# Designing an antibody Fv against a KTSC domain-containing protein from Bacteroidota

Target: MKNLLFILLFPLLSCQGQDCSKLPATFQSYDQAVELVRSSEFKIDETVNTSKSSWIRGAEYYSCDGITGFFILTTDKQDYIYRDMPVEIWDGFKNADSFGSYYNSHIKGKWLMEL

Starting design (VH and VL, each numbered sequentially): VH: QVQLQQSGAELVKPGASVKLSCKASGYTFTQSFMYWVKQRPGQGLEWIGEITPANGYTNFNEKFKSKATLTVDKSSSTAYMQLSSLTSEDSAVYYCTRVGTVDYWGQGTLVTVSA VL: DIQMTQSPASLSVSVGETVTITCRASENVDGSLAWYQQKQGKSPQLLVYAASNLADGVPSRFSGSGSGTQYSLKINSLQSEDFGSYYCQHLEPGSATFGGGTKLEIK

Structure prediction before any mutation:
Amino acid sequence: MKNLLFILLFPLLSCQGQDCSKLPATFQSYDQAVELVRSSEFKIDETVNTSKSSWIRGAEYYSCDGITGFFILTTDKQDYIYRDMPVEIWDGFKNADSFGSYYNSHIKGKWLMEL
Amino acid sequence: QVQLQQSGAELVKPGASVKLSCKASGYTFTQSFMYWVKQRPGQGLEWIGEITPANGYTNFNEKFKSKATLTVDKSSSTAYMQLSSLTSEDSAVYYCTRVGTVDYWGQGTLVTVSA
Amino acid sequence: DIQMTQSPASLSVSVGETVTITCRASENVDGSLAWYQQKQGKSPQLLVYAASNLADGVPSRFSGSGSGTQYSLKINSLQSEDFGSYYCQHLEPGSATFGGGTKLEIK
């Protein structure tokens, strides 16, 4: 028990992901952005099951401050990353009856990340 | 107020190329998608393809993949479509469309291909 | 890609009638469907987005409904300015599809 407890404490302390405040201000590609965001630690780190949607293959939200964050939308074509999206919009999306309808009503045309 | 100002009518010969422009204002050019639509006289709307100003990515209707080339100039908030190897089948009105919560359409550009 | 089957292709109707236009998607489009009106010589104008939301300035005699693969645009008490062409559209990042259109003509 004493040795197992020390092993668990050490991995947890030394294996923390990169803090989200250290993300670069700009990214070289959407692939880089998605990789860095997914591998960082955030105050909010949530994924919703999108199996009921015919075209949204994944939806993820990452907020460093709990106010705004990155939204990652996965389709058959590619991942799209949105920046500075309000947490209220994510809360509405994850609880929507229709993800596609919610996207078109509240997200489409806003917050898409510039490279 | 969102506005899309398209370039003027074109009269061109078969086999030539033409480059159409769509200047955007009243919104953040890089936060949304831009797509182009073809409409032959008396016919329906055909989606040509989409460009994402934020990352430069393009996606095409397979019918138009070898016909159209899409580009943007972020500094002037202008989208371009080049149509190559023109035939009489390319005579149409071409619209640019900004994708947002509600989509905004340009006024259209008439292209006439005549020998 | 998703295909949109719109019907009817044309209607000849009188002012004051009620019209329903339908659009069927080849796959569930999850409410990601819009309706457009186009008058001759003009750009298309958005009527309905996200299946059922009226765009700003659209009269309440227009309504959109449906889910999954089946969608409808209803026009109650047709007015003379409502004649023209109507298109459904599915839009997602990287892809869009229009229905074949419905020409609404005065009888």

All structures and binding outcomes here come from computational prediction, and none has been measured.

## Variant 1

Problem: VH Phe33 packs against target Tyr80 and Leu112, and VH Asp103 forms a salt bridge with target Lys108. What follows from mutating Phe33 to Met and Asp103 to Glu?

Solution: Predicted binding is essentially unchanged, so the starting sequence remains the working design. Met33 keeps Tyr80 but loses Leu112, while Glu103 retains the salt bridge. Preserving hydrophobicity and charge probably makes the pair tolerable.

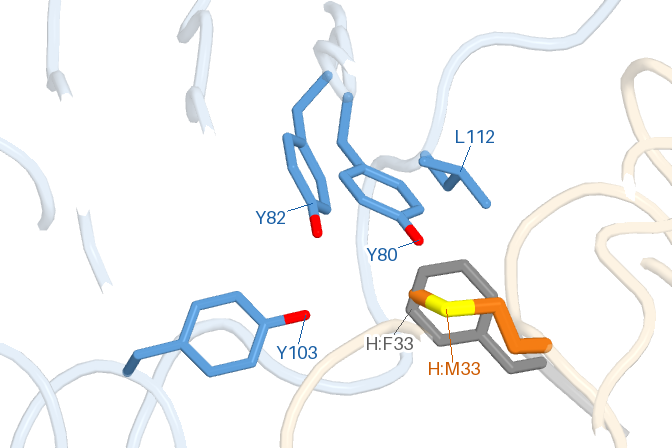
VH Phe33 to Met near target Tyr80 and Leu112, with the old side chain gray, the new orange and target residues blue. Here and below, any dashes link polar atoms that lie close in one sampled model; the text counts only contacts that most of the models share.

## Variant 2

Problem: VH Thr52 grazes target Tyr80 and Leu112. How does Thr52 to Gly fare?

Solution: The calculation disfavors it. Gly52 makes no stable contact, and VH Ala54 and Lys74 lose hydrogen bonds to the backbone of target Leu115. Threonine may help shape CDR-H2.

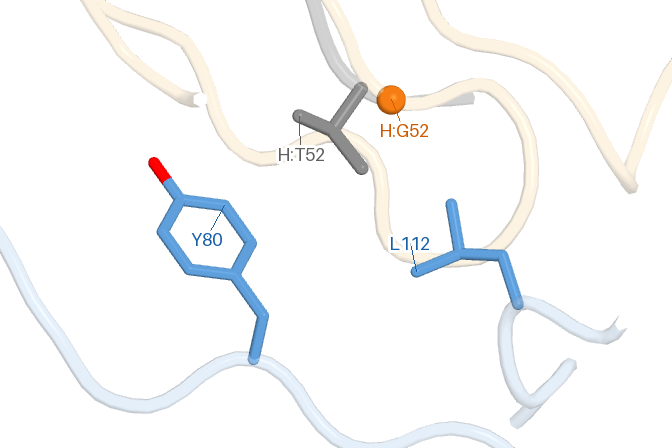
VH Thr52 to Gly beside target Tyr80 and Leu112.

## Variant 3

Problem: VH Gln31 brushes target Gly109 through Leu112, while VL Ala96 has no lasting target contact. What do Gln31 to Ser and Ala96 to Gly do?

Solution: The variant ranks about level and is not kept. Ser31 remains peripheral and Gly96 uninvolved, which may explain the tolerance, although VH Asp103 loses its salt bridge.

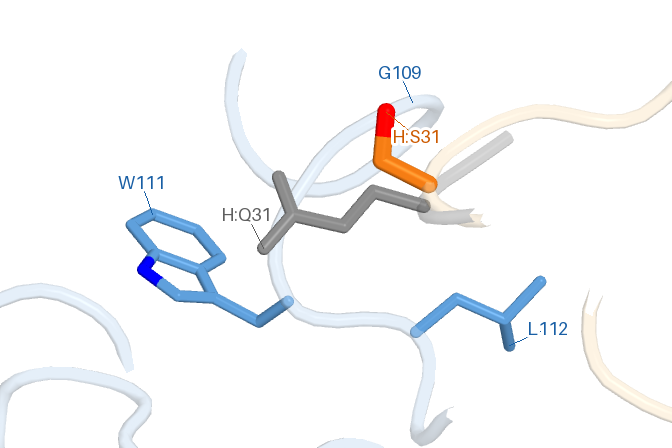
VH Gln31 to Ser near target Gly109, Trp111 and Leu112.

## Variant 4

Problem: VH Phe33 rests on target Tyr80 and Leu112, and VH Thr101 makes a backbone hydrogen bond with target Lys108. What happens with Phe33 to Tyr and Thr101 to Asn?

Solution: The pair is predicted to impair binding. Tyr33 keeps the packing and adds a hydrogen bond to target Tyr82, but Asn101 loses the backbone bond. Either that loss or the cost of burying a hydroxyl could be responsible.

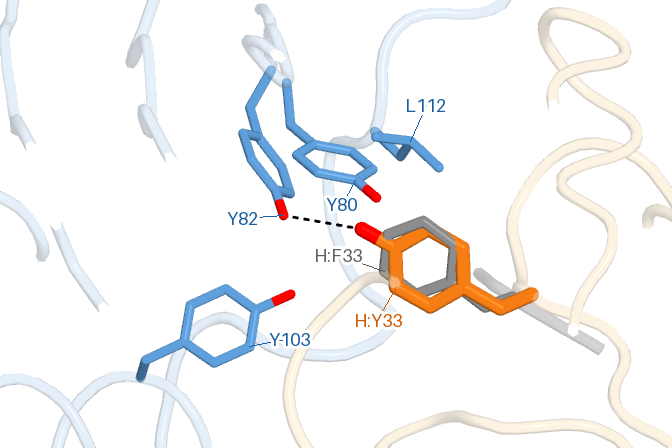
VH Phe33 to Tyr among target Tyr80, Tyr82 and Leu112.

## Variant 5

Problem: VL Asp30, in CDR-L1, hydrogen-bonds to target Ser53, Ser98, Gly100 and Ser101. What is the effect of Asp30 to Gly?

Solution: Predicted binding is reduced. Only the backbone bond to Ser98 survives. The carboxylate probably suits this pocket of hydroxyls and backbone amides, and glycine offers no substitute.

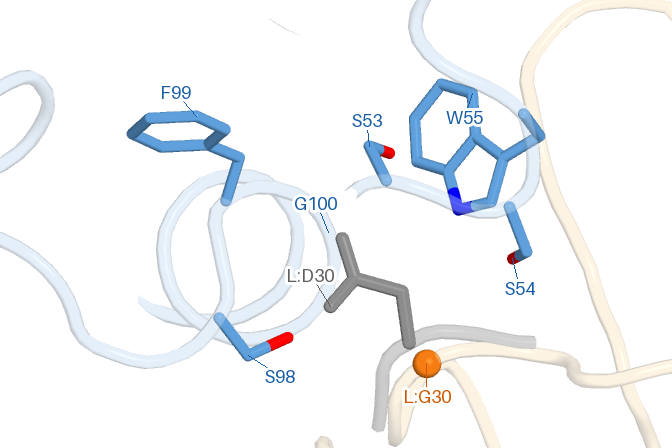
VL Asp30 to Gly near target Ser53, Ser98 and Gly100.

## Variant 6

Problem: VH Gln31 lies at the edge of target Gly109 through Leu112, and VH Tyr57 packs against target Gln78. How do Gln31 to Gly and Tyr57 to Phe perform?

Solution: The calculation favors this variant, which becomes the working design. Phe57 still meets Gln78, suggesting the hydroxyl is dispensable, and Gly31 stays peripheral. VH Ala54 shifts from target Leu112 to Tyr30, and VH Asn55 gains a hydrogen bond to Gln78. CDR-H2 may sit better, though neither mutation can be credited alone.

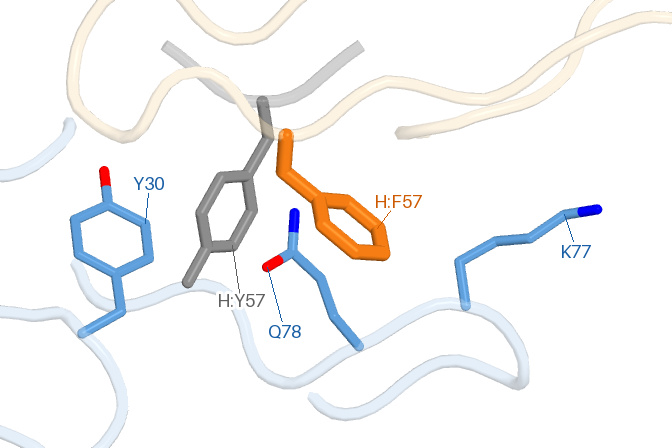
VH Tyr57 to Phe beside target Tyr30, Lys77 and Gln78.

## Variant 7

Problem: VL Glu92, in CDR-L3, leans on target Trp55. Where does Glu92 to Ser rank?

Solution: It ranks lower than the working design. Ser92 still touches Trp55, so the contacts do not explain the drop.

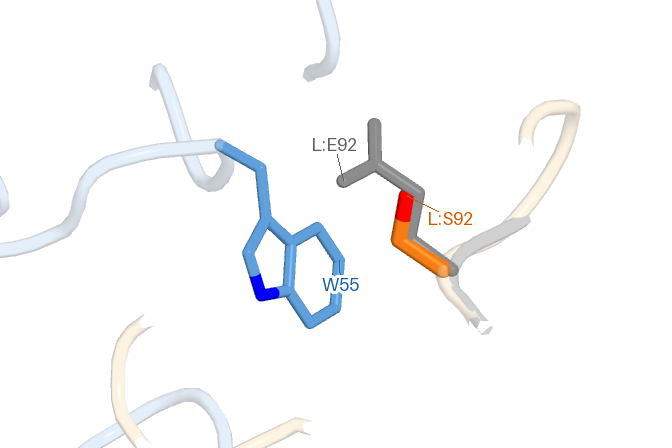
VL Glu92 to Ser next to target Trp55.

## Variant 8

Problem: VL Val29 makes only glancing contact with target Ser54 and Trp55. What does Val29 to Leu change?

Solution: Predicted binding is improved, and Leu29 joins the working design. Its own contacts remain marginal, but VL Pro93 gains a backbone hydrogen bond to target Tyr80. The larger side chain may act indirectly by adjusting the VL loops.

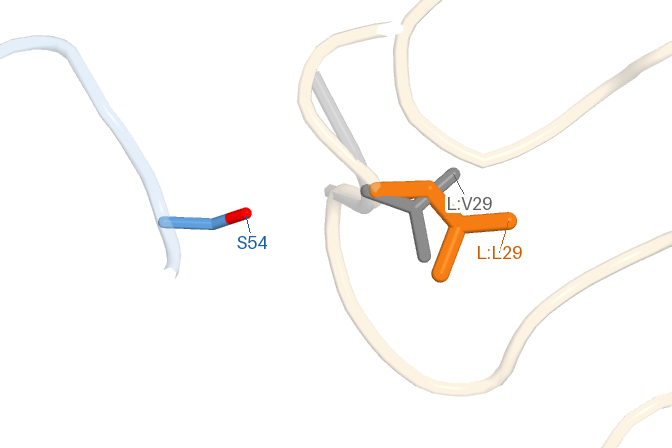
VL Val29 to Leu near target Ser54.

## Variant 9

Problem: VL Ser32 hydrogen-bonds to target Trp55, Gly100 and Asn104. VL Tyr49 rests on target Ser105, and VL Pro93 on target Trp55, Tyr80 and Tyr103. What follows from Ser32 to Pro, Tyr49 to Phe and Pro93 to Leu?

Solution: By the model, this variant is far less likely to bind. Pro32 loses serine's hydrogen bonds, Phe49 disengages, and Leu93 keeps the aromatic packing without the backbone bond to Tyr80. Proline cannot donate hydrogen bonds and may distort CDR-L1, but the causes are not separable.

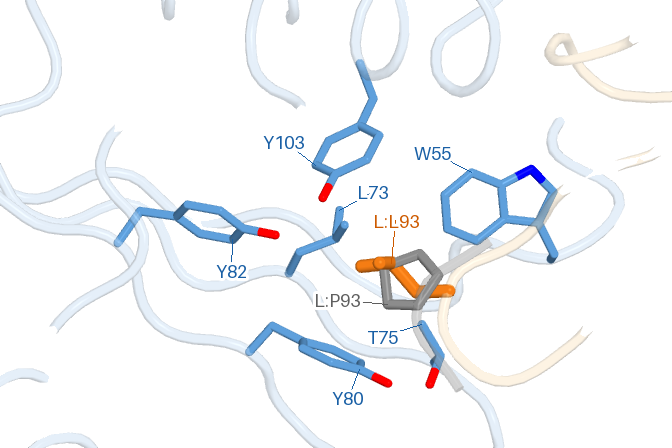
VL Pro93 to Leu among target Trp55, Tyr80 and Tyr103.

## Variant 10

Problem: VH Asn55 hydrogen-bonds to target Gln78, VL Leu91 skims target Asn104 and Lys108, and VL Glu92 lies against target Trp55. How do Asn55 to Ala, Leu91 to Tyr and Glu92 to Ser fare?

Solution: They are predicted to improve binding, and all enter the working design. Ala55 packs on target Tyr30, Tyr91 on Lys108 and Ser92 on Trp55. VH Phe57 now also reaches target Tyr30 and Tyr80, while VH Asn59 takes over bonding to Gln78. Broader nonpolar packing plausibly helps. Ser92 ranked lower alone, so it may be a passenger here.

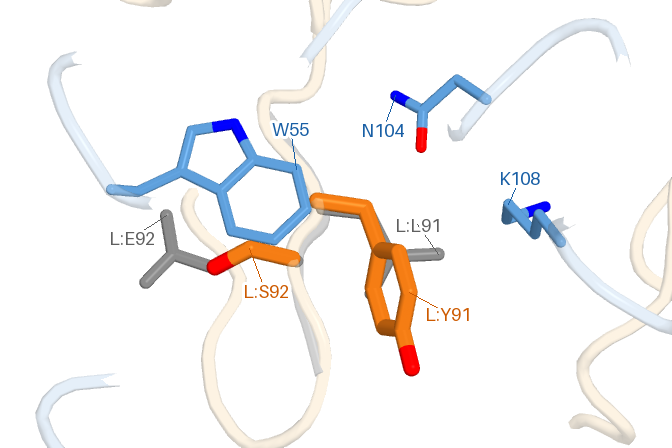
VL Leu91 to Tyr and Glu92 to Ser near target Trp55, Asn104 and Lys108.

## Variant 11

Problem: VH Asn59 packs against target Lys77 and hydrogen-bonds to target Gln78. What does Asn59 to Ser do?

Solution: Predicted binding holds about steady, and the working design keeps Asn59. Ser59 merely grazes Lys77 and loses the hydrogen bond, suggesting these contacts contribute little.

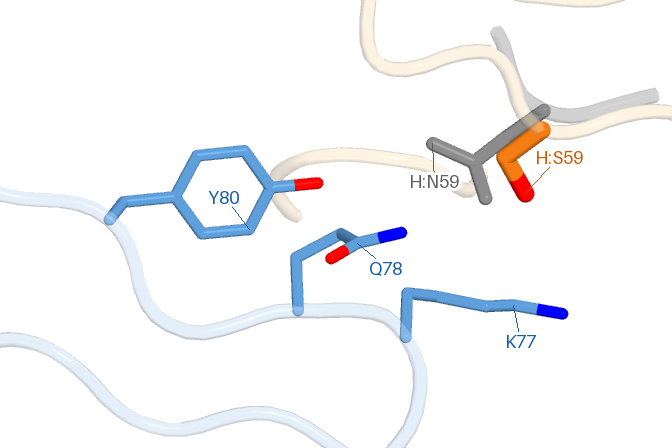
VH Asn59 to Ser beside target Lys77, Gln78 and Tyr80.

## Variant 12

Problem: VH Val99 and VL Tyr91 pack against target Lys108, and VL Tyr49 against target Ser105. What comes of Val99 to Trp, Tyr49 to Gln and Tyr91 to Asp?

Solution: The calculation strongly disfavors the combination. Trp99 adds contact with target Tyr103 and Asp91 forms a salt bridge with Lys108, but Gln49 loses Ser105. VH Asp103 loses its own salt bridge, and VH Thr101 a bond to the Lys108 backbone. Added bulk and charge may disrupt the lysine's surroundings.

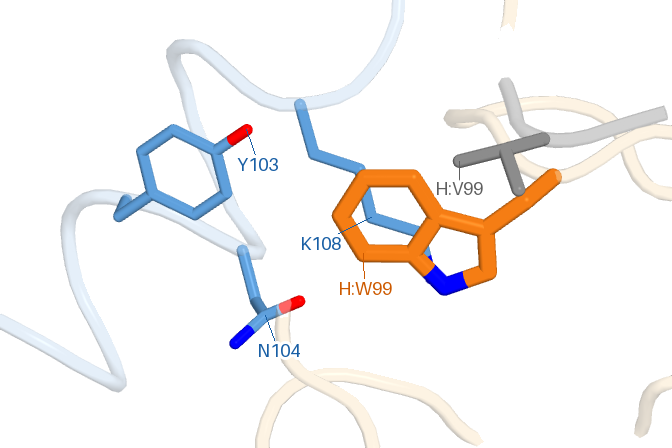
VH Val99 to Trp near target Tyr103, Asn104 and Lys108.

## Variant 13

Problem: VH Thr28 touches target Glu114, and VL Tyr91 lies along target Lys108. How do Thr28 to Lys and Tyr91 to Asn perform?

Solution: Predicted binding is sharply reduced. Lys28 forms a salt bridge with Glu114 and Asn91 hydrogen-bonds to Lys108, yet VH Gly100, Thr101 and Asp103 each lose a polar link to that lysine. Together with variant 12, this suggests that a ring at VL position 91 helps hold Lys108, though neither variant isolates it.

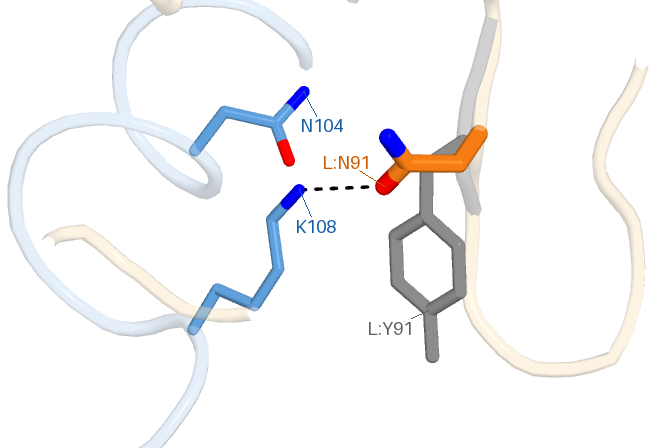
VL Tyr91 to Asn beside target Asn104 and Lys108.

## Variant 14

Problem: VL Leu29 brushes target Ser54 and Trp55, VL Tyr49 meets target Ser105, and VL Pro93 nestles against target Trp55, Tyr80 and Tyr103. What happens with Leu29 to Phe, Tyr49 to Asn and Pro93 to Asp?

Solution: The variant ranks much lower. Phe29 and Asn49 make no stable contact. Asp93 keeps Trp55 and gains a backbone bond to target Lys77, but leaves both tyrosines. A charge probably suits this aromatic patch poorly, although the other mutations may contribute.

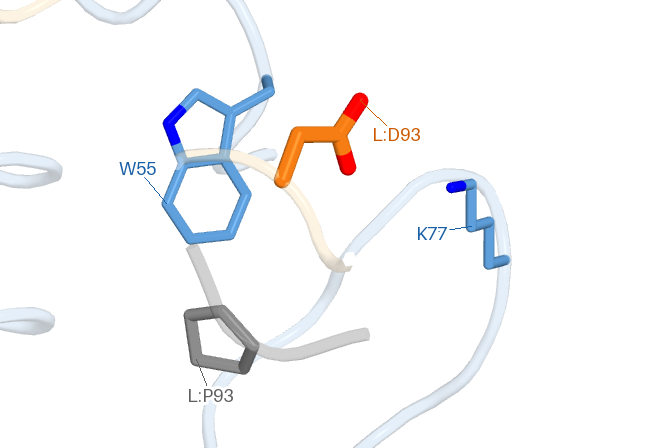
VL Pro93 to Asp near target Trp55 and Lys77, with the old binder overlaid on the new pose.

## Variant 15

Problem: VH Phe33 covers target Tyr80 and Leu112, VH Asp103 pairs with target Lys108, and VL Leu29 skims target Ser54 and Trp55. What do Phe33 to Leu, Asp103 to Asn and Leu29 to Tyr produce?

Solution: The model makes binding far less likely. It cannot place the variant reliably, so new contacts are unknown. A lost ring, a neutralized charge or crowding in CDR-L1 could each matter.

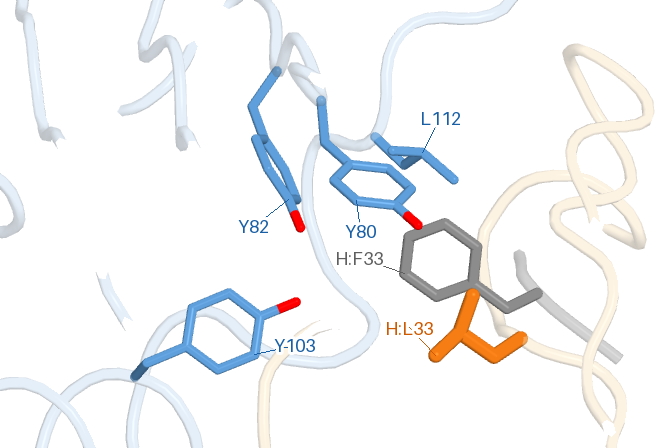
VH Phe33 to Leu near target Tyr80 and Leu112, overlaid on the earlier design's pose.

## Variant 16

Problem: VH Phe57 packs against target Tyr30, Gln78 and Tyr80. VL Asp30 bonds to target Ser53, Ser98, Gly100 and Ser101, and VL Ala50 fits against target Ser101, Asn104 and Ser105. How do Phe57 to Asn, Asp30 to Asn and Ala50 to Thr fare?

Solution: They are predicted to impair binding severely, and no trustworthy arrangement emerges. Removing the ring and carboxylate while adding bulk against the target helix may disturb several sites at once.

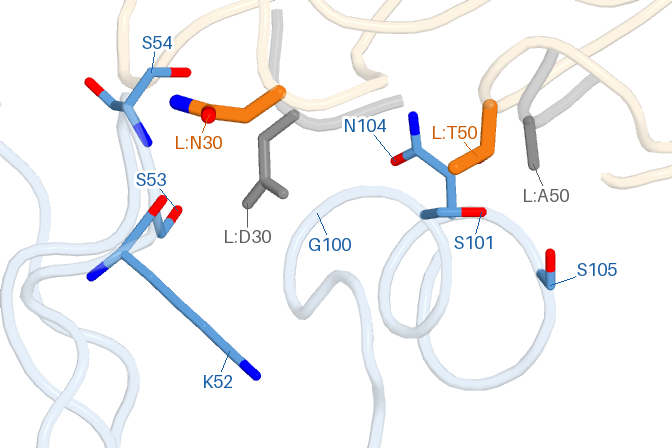
VL Asp30 to Asn and Ala50 to Thr near target Ser53, Gly100, Ser101 and Asn104, overlaid on the earlier design's pose.

## What the predictions favor

Variant 10 is the best overall, ranking far above the start with a confidently modelled interface. It carries VH Gln31 to Gly, Asn55 to Ala and Tyr57 to Phe, plus VL Val29 to Leu, Leu91 to Tyr and Glu92 to Ser.

Final design: VH: QVQLQQSGAELVKPGASVKLSCKASGYTFTGSFMYWVKQRPGQGLEWIGEITPAAGFTNFNEKFKSKATLTVDKSSSTAYMQLSSLTSEDSAVYYCTRVGTVDYWGQGTLVTVSA VL: DIQMTQSPASLSVSVGETVTITCRASENLDGSLAWYQQKQGKSPQLLVYAASNLADGVPSRFSGSGSGTQYSLKINSLQSEDFGSYYCQHYSPGSATFGGGTKLEIK

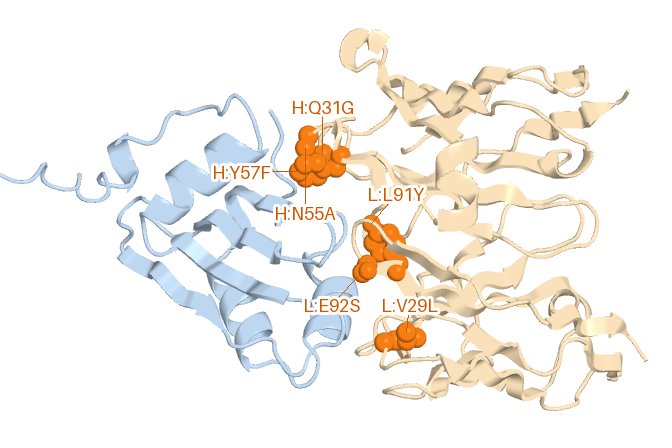
The final complex, with target pale blue, binder pale orange and side chains differing from the start as orange spheres.

The predictions favor nonpolar side chains against the target's aromatic surfaces: VH Phe33 on Tyr80 and Leu112, VH Ala55 and Phe57 on Tyr30, and VL Pro93 among Trp55, Tyr80 and Tyr103. Target Lys108 appears best held between VH Val99 and VL Tyr91, with CDR-H3 backbone bonds and an acid at VH position 103. The target's serine-rich patch and adjoining helix suit VL Asp30, a small hydrogen-bonding Ser32 and a compact Ala50.

VH Thr52 and VL Leu29 are favored despite little direct contact, while VH positions 31 and 59 tolerate smaller residues. The calculations argue against glycine at VH position 52 or VL position 30. Less certainly, since these mutations came in groups, they discourage small polar residues at VL positions 91 and 93, replacing VL Tyr49, and trading established packing for a new hydrogen bond or salt bridge.